The starting design was an antibody Fv modelled against a response regulator from Aeromonas, sitting mostly on the target's loops. Every structure and effect described here was predicted, and none rests on a binding measurement.

Target: MFDSLNIIRCFIWGSPMSFKIILADDHPLILTGIRSLIAHNQPGCEVVAEAHQVSELLNTLQQHSCDLLITDFSMPGDERSDGLTMIQQLKRDYPTLPILVLTQIHNAGILQSLLQLGVSGILLKKSGDQ

Starting design: VH: QVQLQESGPGLVKPSETLSLTCTVSGFSISNLRHHWVRQAPGKGLEWLGVIEHHGNAGYNTPFTSRLTISVDTSKNQFSLKLSSVTAADTAVYYCARDFQRSLDHWGQGTLVTVSS VL: EIVLTQSPDFQSVTPKEKVTITCRASQSVGLHLHWYQQKPDQSPKLLIKHAYVLNSGIPSRFSGSGSGTDFTLTINSLEAEDAATYYCQQSRQWPLTFGQGTKLEIK

A model of the two together, with the target as the first chain:
């Protein structure tokens, strides 16, 4: 499914509270898989909401607090075709929110652009093995 | 509209338990964390603790033995109990909503006086 | 715990002037620093969140800056209704802590 979700431990706030995660991806199996991996491997973490498109994600972030956003790089159903624009908006509006970007893309230019925008990490989607 | 409102007795005798409830309207408490903060007369703000909808609570260190924060999601309420109070616990008590680690809405506050 | 020290404790200012209030943290809080305004007999009101993000409904004369340990709240062109006590608060670490407050009065 994914190489490692151990990177989530780098973001866990030392608190008695649950660590709250929002997931965003337009693929239901990816969301189910990530939720299952978090539940199995990361006790004390909770997926508090899911979003399937950019507009839904932006609304969800206004309605739910989270400690980490794990989001697809690009989600269809929105007239915006550039996932970099969404990430830039999120970093501007939520400057303290760690963002992990899910991508199947291995393009070095896009990966460098994501890092320059200040995302906290990039997770490669490796499907087909599970 | 988001509103928080503290309620409870304004006078508590020394050594007894101070008990307050925060009633929330305009949003569900299940989506966010909530806090209690107090302010003694003429003094600054002191954070007491935090609660989330599962009932997990965190407390400021001086209060860990005396303070209990609880939640009732069916009533959209959360509560504070502070045992063994003294005059030093006289303060205005505020409940507040936590959104993305900032306290963006506060109740009006309620004065609790600890006196014989 | 993280101690927040504000400066000054008190300032008397003329309307229309620029006011600067500072907050220093005993250790880095990154951008997890927020500013509140409290008028007499009122509850605190969130002004600035995450060091520099203006809260909804707050006038643009308020701004925040800084990161790490040194933060500034600025009021450009002070208005009479800005007379209040201002608090910084960190949310980087447990427990949450507030600065001691800065009281602004109008000359």
């Amino acid at each position: 499914m994914f190489d490692s979700l151990n990177i989530i431990r780098c973001f866990i706030w030392g608190s008695p509270m649950s660590f709250k995660i929002i997931l965003a991806d337009d693929h239901p199996l990816i969301l189910t898989g990530i939720r299952s991996l978090i539940a199995h491997n990361q006790p004390g973490c909770e997926v508090v909401a899911e979003a399937h498109q950019v507009s839904e994600l932006l609304n969800t972030l206004q309605q739910h607090s989270c400690d980490l956003l794990i989001t697809d790089f690009s989600m269809p159903g929105d007239e915006r075709s550039d996932g970099l624009t969404m990430i830039q908006q999120l970093k501007r509006d939520y400057p303290t929110l760690p963002i992990l970007v899910l991508t199947q893309i291995h393009n070095a230019g896009i990966l460098q652009s994501l890092l320059q925008l200040g995302v906290s990490g990039i997770l490669l989607k490796k499907s087909g093995d599970q | 509209q988001v509103q928080l409102q503290e309620s409870g007795p304004g006078l508590v005798k020394p050594s007894e338990t101070l008990s307050l409830t925060c009633t929330v309207s305009g949003f569900s408490i299940s989506n966010l964390r909530h806090h209690w903060v107090r302010q003694a007369p003429g003094k600054g703000l002191e954070w007491l603790g935090v609660i989330e909808h599962h009932g997990n609570a965190g407390y400021n260190t001086p209060f860990t033995s005396r303070l209990t924060i609880s939640v009732d999601t069916s009533k959209n309420q959360f509560s504070l109990k502070l045992s063994s109070v003294t005059a030093a616990d006289t303060a205005v008590y505020y409940c507040a909503r936590d959104f993305q680690r900032s306290l963006d809405h506060w109740g009006q506050g309620t004065l609790v006086t600890v006196s014989s | 715990e993280i101690v927040l020290t504000q400066s000054p404790d008190f300032q008397s200012v003329t309307p229309k002037e620029k006011v600067t209030i500072t907050c220093r943290a005993s250790q880095s809080v990154g951008l997890h620093l927020h500013w509140y305004q409290q008028k007499p007999d009122q509850s605190p009101k969130l002004l600035i969140k995450h060091a520099y993000v203006l809260n909804s409904g707050i006038p643009s004369r308020f701004s925040g800056s800084g990161s790490g340990t040194d933060f500034t709240l600025t009021i450009n062109s002070l208005e009479a209704e800005d007379a209040a006590t201002y608090y910084c608060q960190q949310s980087r670490q447990w427990p949450l802590t507030f600065g001691q407050g800065t009281k602004l009065e109008i000359k």

Numbering is sequential along each chain, and residues without a VH or VL label belong to the target. VH R33 and VH R101 formed salt bridges with D67, and VH E52 formed one with K20. CDR-H1 and CDR-H3 lay along Q62 to S65, while VL covered P95 and T96. Each design was compared with the reference, the best design up to that point.

## Design 1

VL H50Q replaced a histidine that packed against P95 and T96 and hydrogen-bonded to the latter. The mutation left predicted binding much as it was and was not kept. Glutamine preserved the packing without the hydrogen bond, suggesting that this bond mattered little.

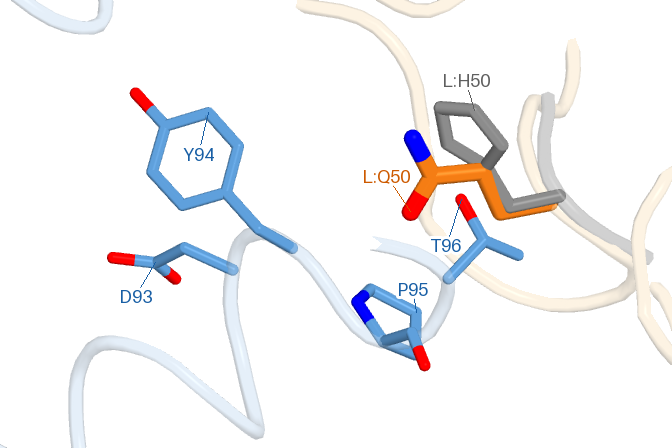
VL H50Q near P95 and T96, with the old side chain gray, the new one orange and target residues blue. In every panel, a dashed line is a polar contact in that particular model; the text goes by what most predictions agree on, which may be fewer bonds.

## Design 2

VH L32F, VH I51W and VH Q100N came together. The leucine had rested on H64 and S65, the isoleucine had grazed M17, and the glutamine had hydrogen-bonded to H64 and S65 while touching Y94. With these mutations, recognition was predicted to improve, and the design became the reference.

Phenylalanine lay against Q63, the shorter asparagine bonded to S65 and the C66 backbone, and tryptophan found no lasting contact. A closer fit along this stretch may explain the gain, though no single mutation could be credited.

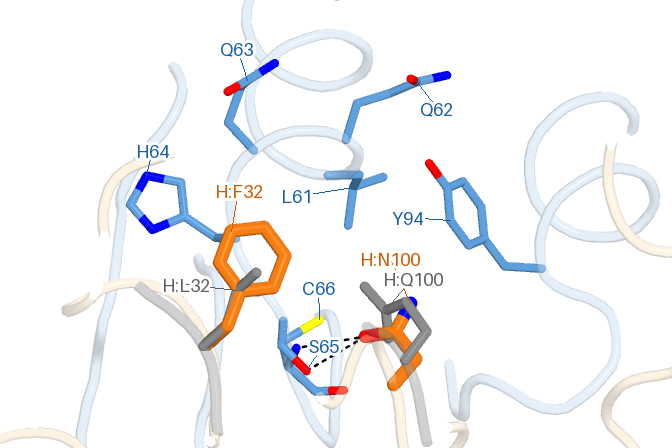
VH Q100N and VH L32F beside L61 to C66 and Y94.

## Design 3

VH F32H, VH R33D and VH E52L altered the ring on Q63, the arginine paired with D67, and the glutamate bonded to S18 and K20. In the model, they appeared to leave the Fv worse at binding. Aspartate paired with K20, but histidine and leucine only brushed the target. The new salt bridge probably could not repay the lost bonds to S18 and D67.

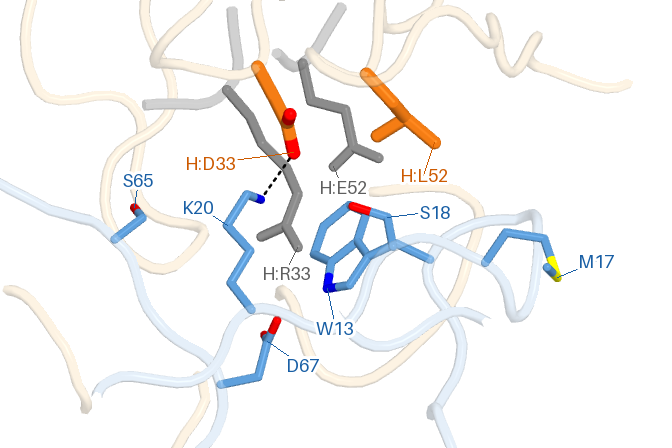
VH E52L and VH R33D near S18, K20 and D67.

## Design 4

VH F99H exchanged a ring that leaned on Q62 and S65. Its effect on predicted binding was positive, making this the new reference. Histidine retained that packing and added hydrogen bonds to the backbone of L61 and H64. A polar ring seemed to suit this helix end, where main-chain groups offer bonds that phenylalanine cannot make.

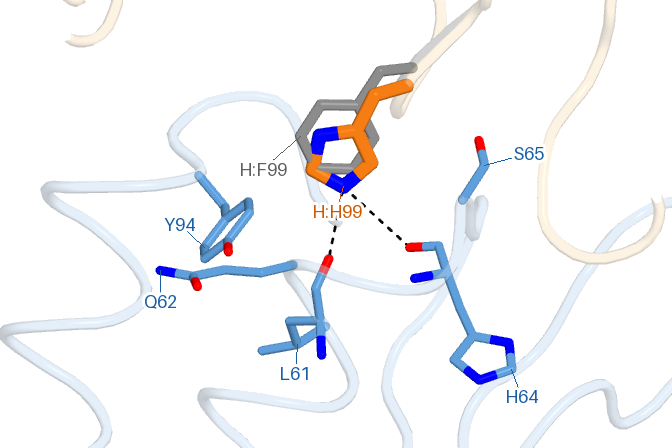
VH F99H among L61, Q62, H64 and S65.

## Design 5

VH R33Y, VH E52D and VH N100Q changed the arginine spanning S18, K20 and D67, the glutamate on M17, S18 and K20, and the asparagine on S65 and C66. Together they left computed binding about the same, and the reference stood. Tyrosine hydrogen-bonded to S18 and D67, aspartate held S18, and glutamine kept the bonds to S65 and C66. Preserving these polar partners apparently sufficed, even without the arginine's charge.

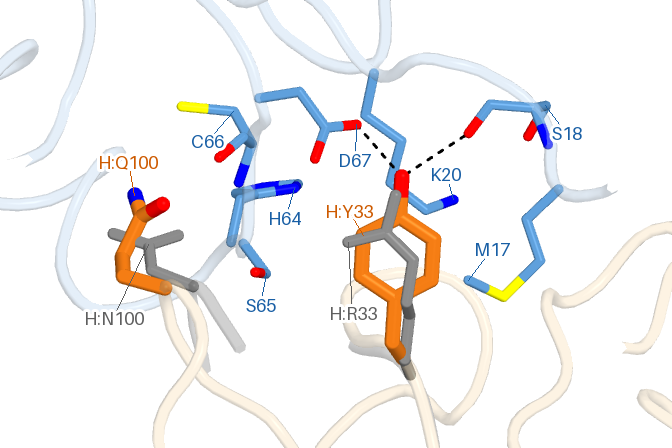
VH R33Y and VH N100Q near S18, S65, C66 and D67.

## Design 6

VH F32Y and VH R101Q modified the ring on Q63 and H64 and the arginine that touched W13 and paired with D67. Once both were made, recognition was expected to deteriorate sharply. Tyrosine bonded to the backbone of Q62 and Q63, while glutamine lost D67 and scarcely reached W13. The cost may have come from the arginine's lost contacts, the added hydroxyl, or both.

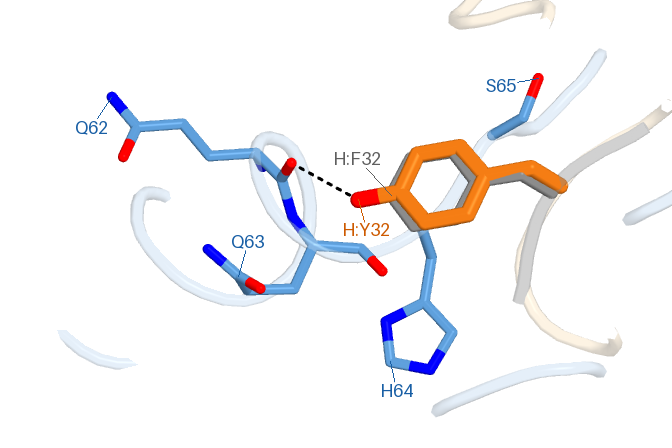
VH F32Y beside Q62 to S65.

## Design 7

VH R33W, VH H54Y and VL L31I replaced the arginine bonded to S18 and D67, a histidine bonded to E46, and a leucine skimming P95 and T96. The modelled Fv appeared far worse at binding. Tryptophan packed against M17, S18 and K20, tyrosine against E46, and isoleucine against T96. The old polar bonds were gone, and bulk was probably a poor substitute beside charged residues.

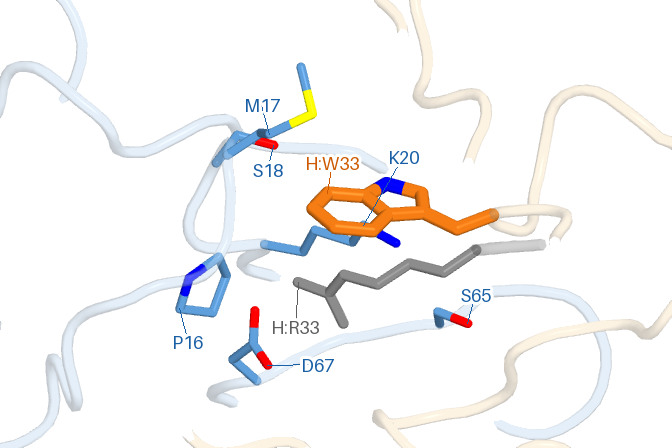
VH R33W near M17, S18, K20 and D67.

## Design 8

VH N31H, VH E52Q and VH H99V changed residues that bonded to the target's backbone: asparagine at Q63 and S65, glutamate at S18, and histidine at L61 and H64. The predicted effect on binding was strongly negative. No reliable bound arrangement emerged, so contacts could not explain the loss.

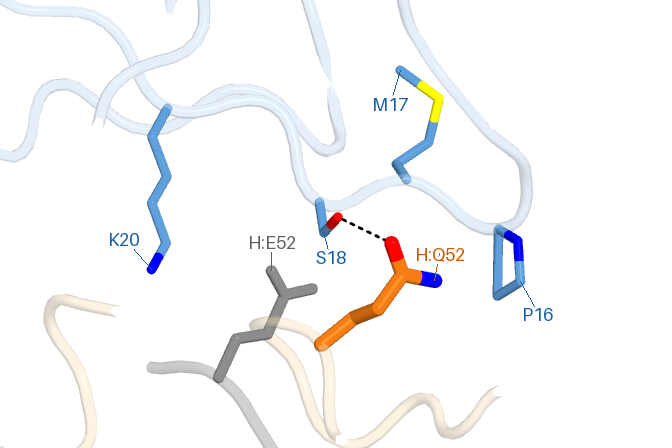
VH E52Q with M17, S18 and K20.

## Design 9

VH F32Q alone removed the ring lying on Q63 and H64. What it did to predicted binding was weaken it greatly. Glutamine bonded to the backbone of Q63 and S65, but the packing vanished, and VH N31 and VH H99 lost their bonds to Q63 and H64, respectively. The nonpolar ring likely both covered this surface and steadied its neighbours.

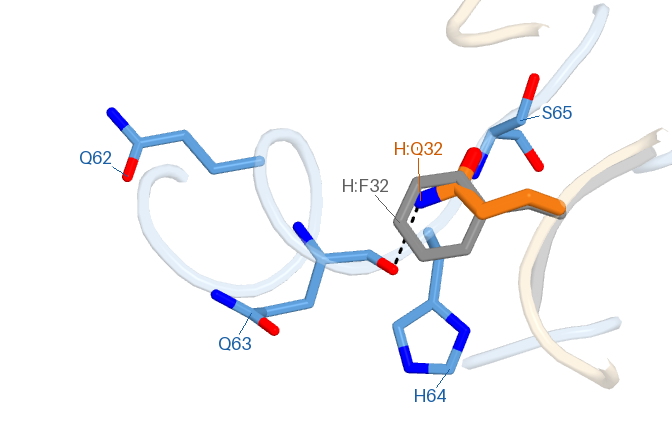
VH F32Q beside Q63, H64 and S65.

## Design 10

VH R33L, VH E52R and VH N100P replaced partners of D67, S18 and C66, respectively. With these mutations, recognition was predicted to deteriorate severely, and the Fv could not be placed with confidence. Plausibly, leucine left D67 less satisfied, arginine repelled K20, and proline disturbed the loop's backbone bonding.

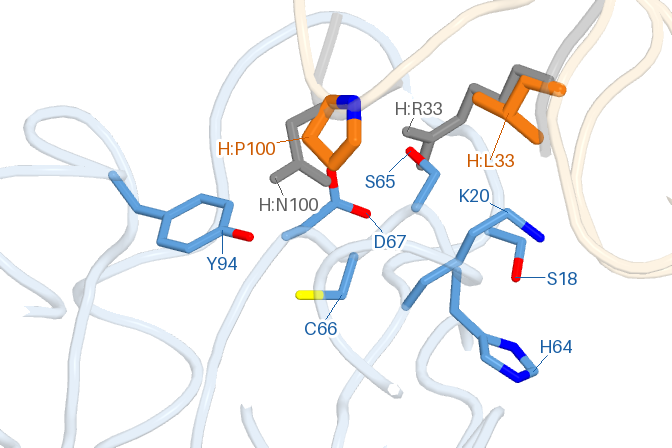
VH N100P and VH R33L, overlaid on the reference's pose, near S18, S65, C66 and D67.

## Design 11

VL R92S shortened a side chain that lay against W13. In the model, it appeared to leave the Fv no better or worse at binding, and it was not retained. Serine bonded to W13 through its own backbone, perhaps offsetting the lost packing. The salt bridge from VH R101 to D67 also disappeared, so that pairing seemed dispensable here.

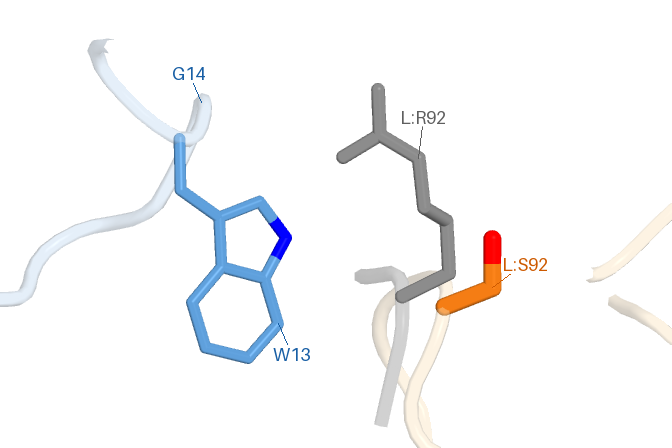
VL R92S beside W13 and G14.

## Design 12

VH F32Y, VH R33K and VH H54F altered the ring on Q63 and H64, the arginine holding S18 and D67, and the histidine bonded to E46. Their computed effect on binding was strongly negative. The complex was too uncertain to show why, although lysine lacks arginine's broad bonding group and phenylalanine's ring cannot hydrogen-bond to E46.

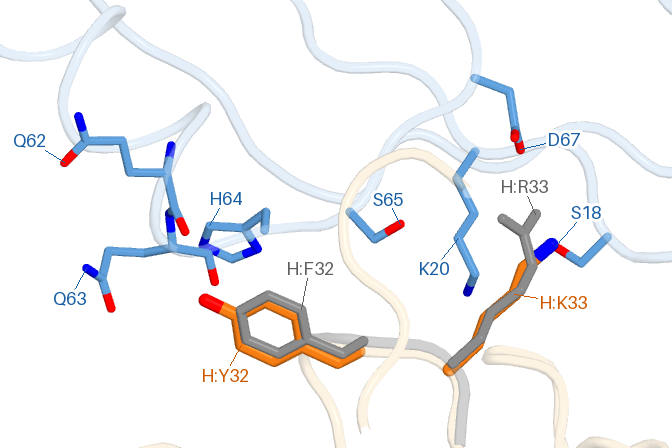
VH R33K and VH F32Y, overlaid on the reference's pose, near S18, Q63, H64 and D67.

## Design 13

VL V53A trimmed a side chain touching P95. This left predicted binding essentially as it was, and the valine stayed. Alanine still reached P95, suggesting that a small nonpolar group was enough.

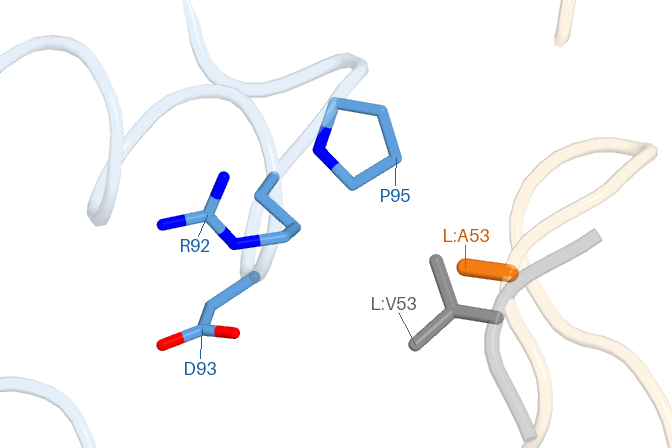
VL V53A near R92, D93 and P95.

## Design 14

VH W51I restored the starting residue at a position without stable target contact, and VL W94L replaced a tryptophan that bonded to S15 and touched M17. With both made, recognition was predicted to improve, and this design became the reference.

Isoleucine likewise made no lasting contact, but leucine settled against W13, as did VH R33 and VH H35, and VH N56 bonded to the P16 backbone. The smaller VL side chain may have let both chains close around W13, though neither mutation was tested alone.

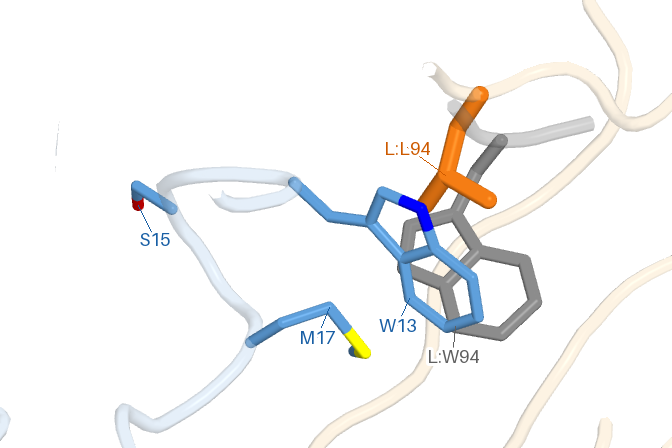
VL W94L near W13, S15 and M17.

## Design 15

VH E52R and VL S91R replaced the glutamate on M17, S18 and K20 and a serine whose backbone bonded to W13. In the model, the Fv appeared far worse at binding. Neither arginine engaged the target firmly, and neighbouring VH residues lost their packing on W13 and M17. Repulsion by K20 and crowding near W13 were both plausible causes.

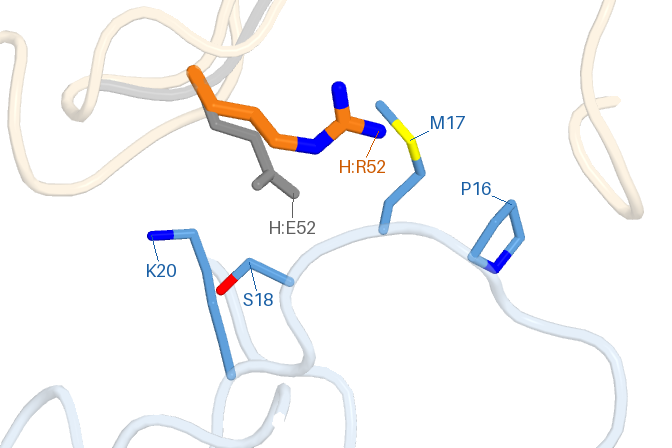
VH E52R near M17, S18 and K20.

## Design 16

VH F32Y, VH R33K and VH E52Y changed the ring on Q63 and H64, the arginine spanning W13, S18, K20 and D67, and the glutamate bonded to S18. The predicted effect on binding was strongly negative. No dependable placement was found, leaving the cause unresolved.

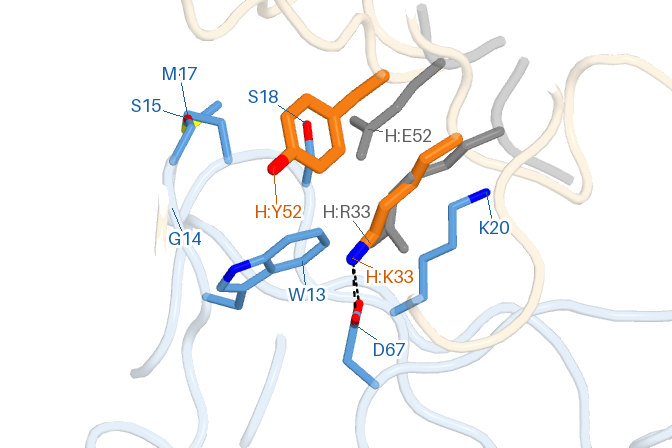
VH E52Y and VH R33K with W13, S18, K20 and D67.

## What the predictions favored

Design 14 was the best overall, with far better predicted binding than the start. It carried VH L32F, VH F99H, VH Q100N and VL W94L.

Final design: VH: QVQLQESGPGLVKPSETLSLTCTVSGFSISNFRHHWVRQAPGKGLEWLGVIEHHGNAGYNTPFTSRLTISVDTSKNQFSLKLSSVTAADTAVYYCARDHNRSLDHWGQGTLVTVSS VL: EIVLTQSPDFQSVTPKEKVTITCRASQSVGLHLHWYQQKPDQSPKLLIKHAYVLNSGIPSRFSGSGSGTDFTLTINSLEAEDAATYYCQQSRQLPLTFGQGTKLEIK

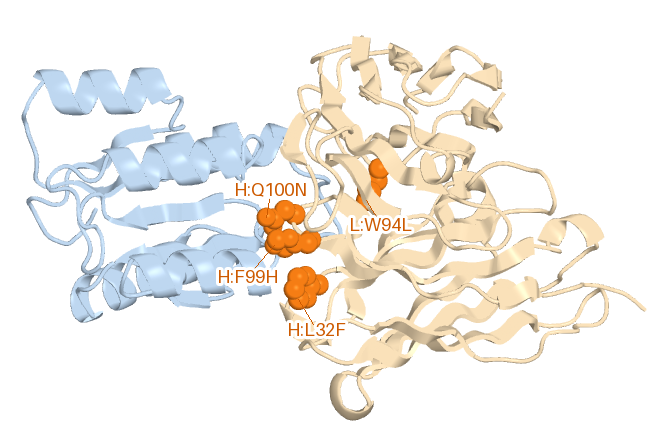
The final complex, with the target pale blue, the binder pale orange and side chains that differ from the start as orange spheres.

Along L61 to C66, the predictions favored a nonpolar ring at VH 32, a hydrogen-bonding ring at VH 99 and an amide at VH 100. Single mutations supported the first two choices. Around S18, K20 and D67, they favored an acid at VH 52 and a side chain at VH 33 able to bond to both S18 and D67, as arginine and tyrosine did. W13 was best enclosed by both chains, with leucine at VL 94 and arginine at VH 101, whereas VL 50, VL 53 and VL 92 tolerated the substitutions tried.

The predictions disfavored glutamine at VH 32 and, on the weaker evidence of combined mutations, tyrosine there, loss of the acid at VH 52, arginine at VL 91, and trading the polar bonds to S18, E46 and D67 for packing alone.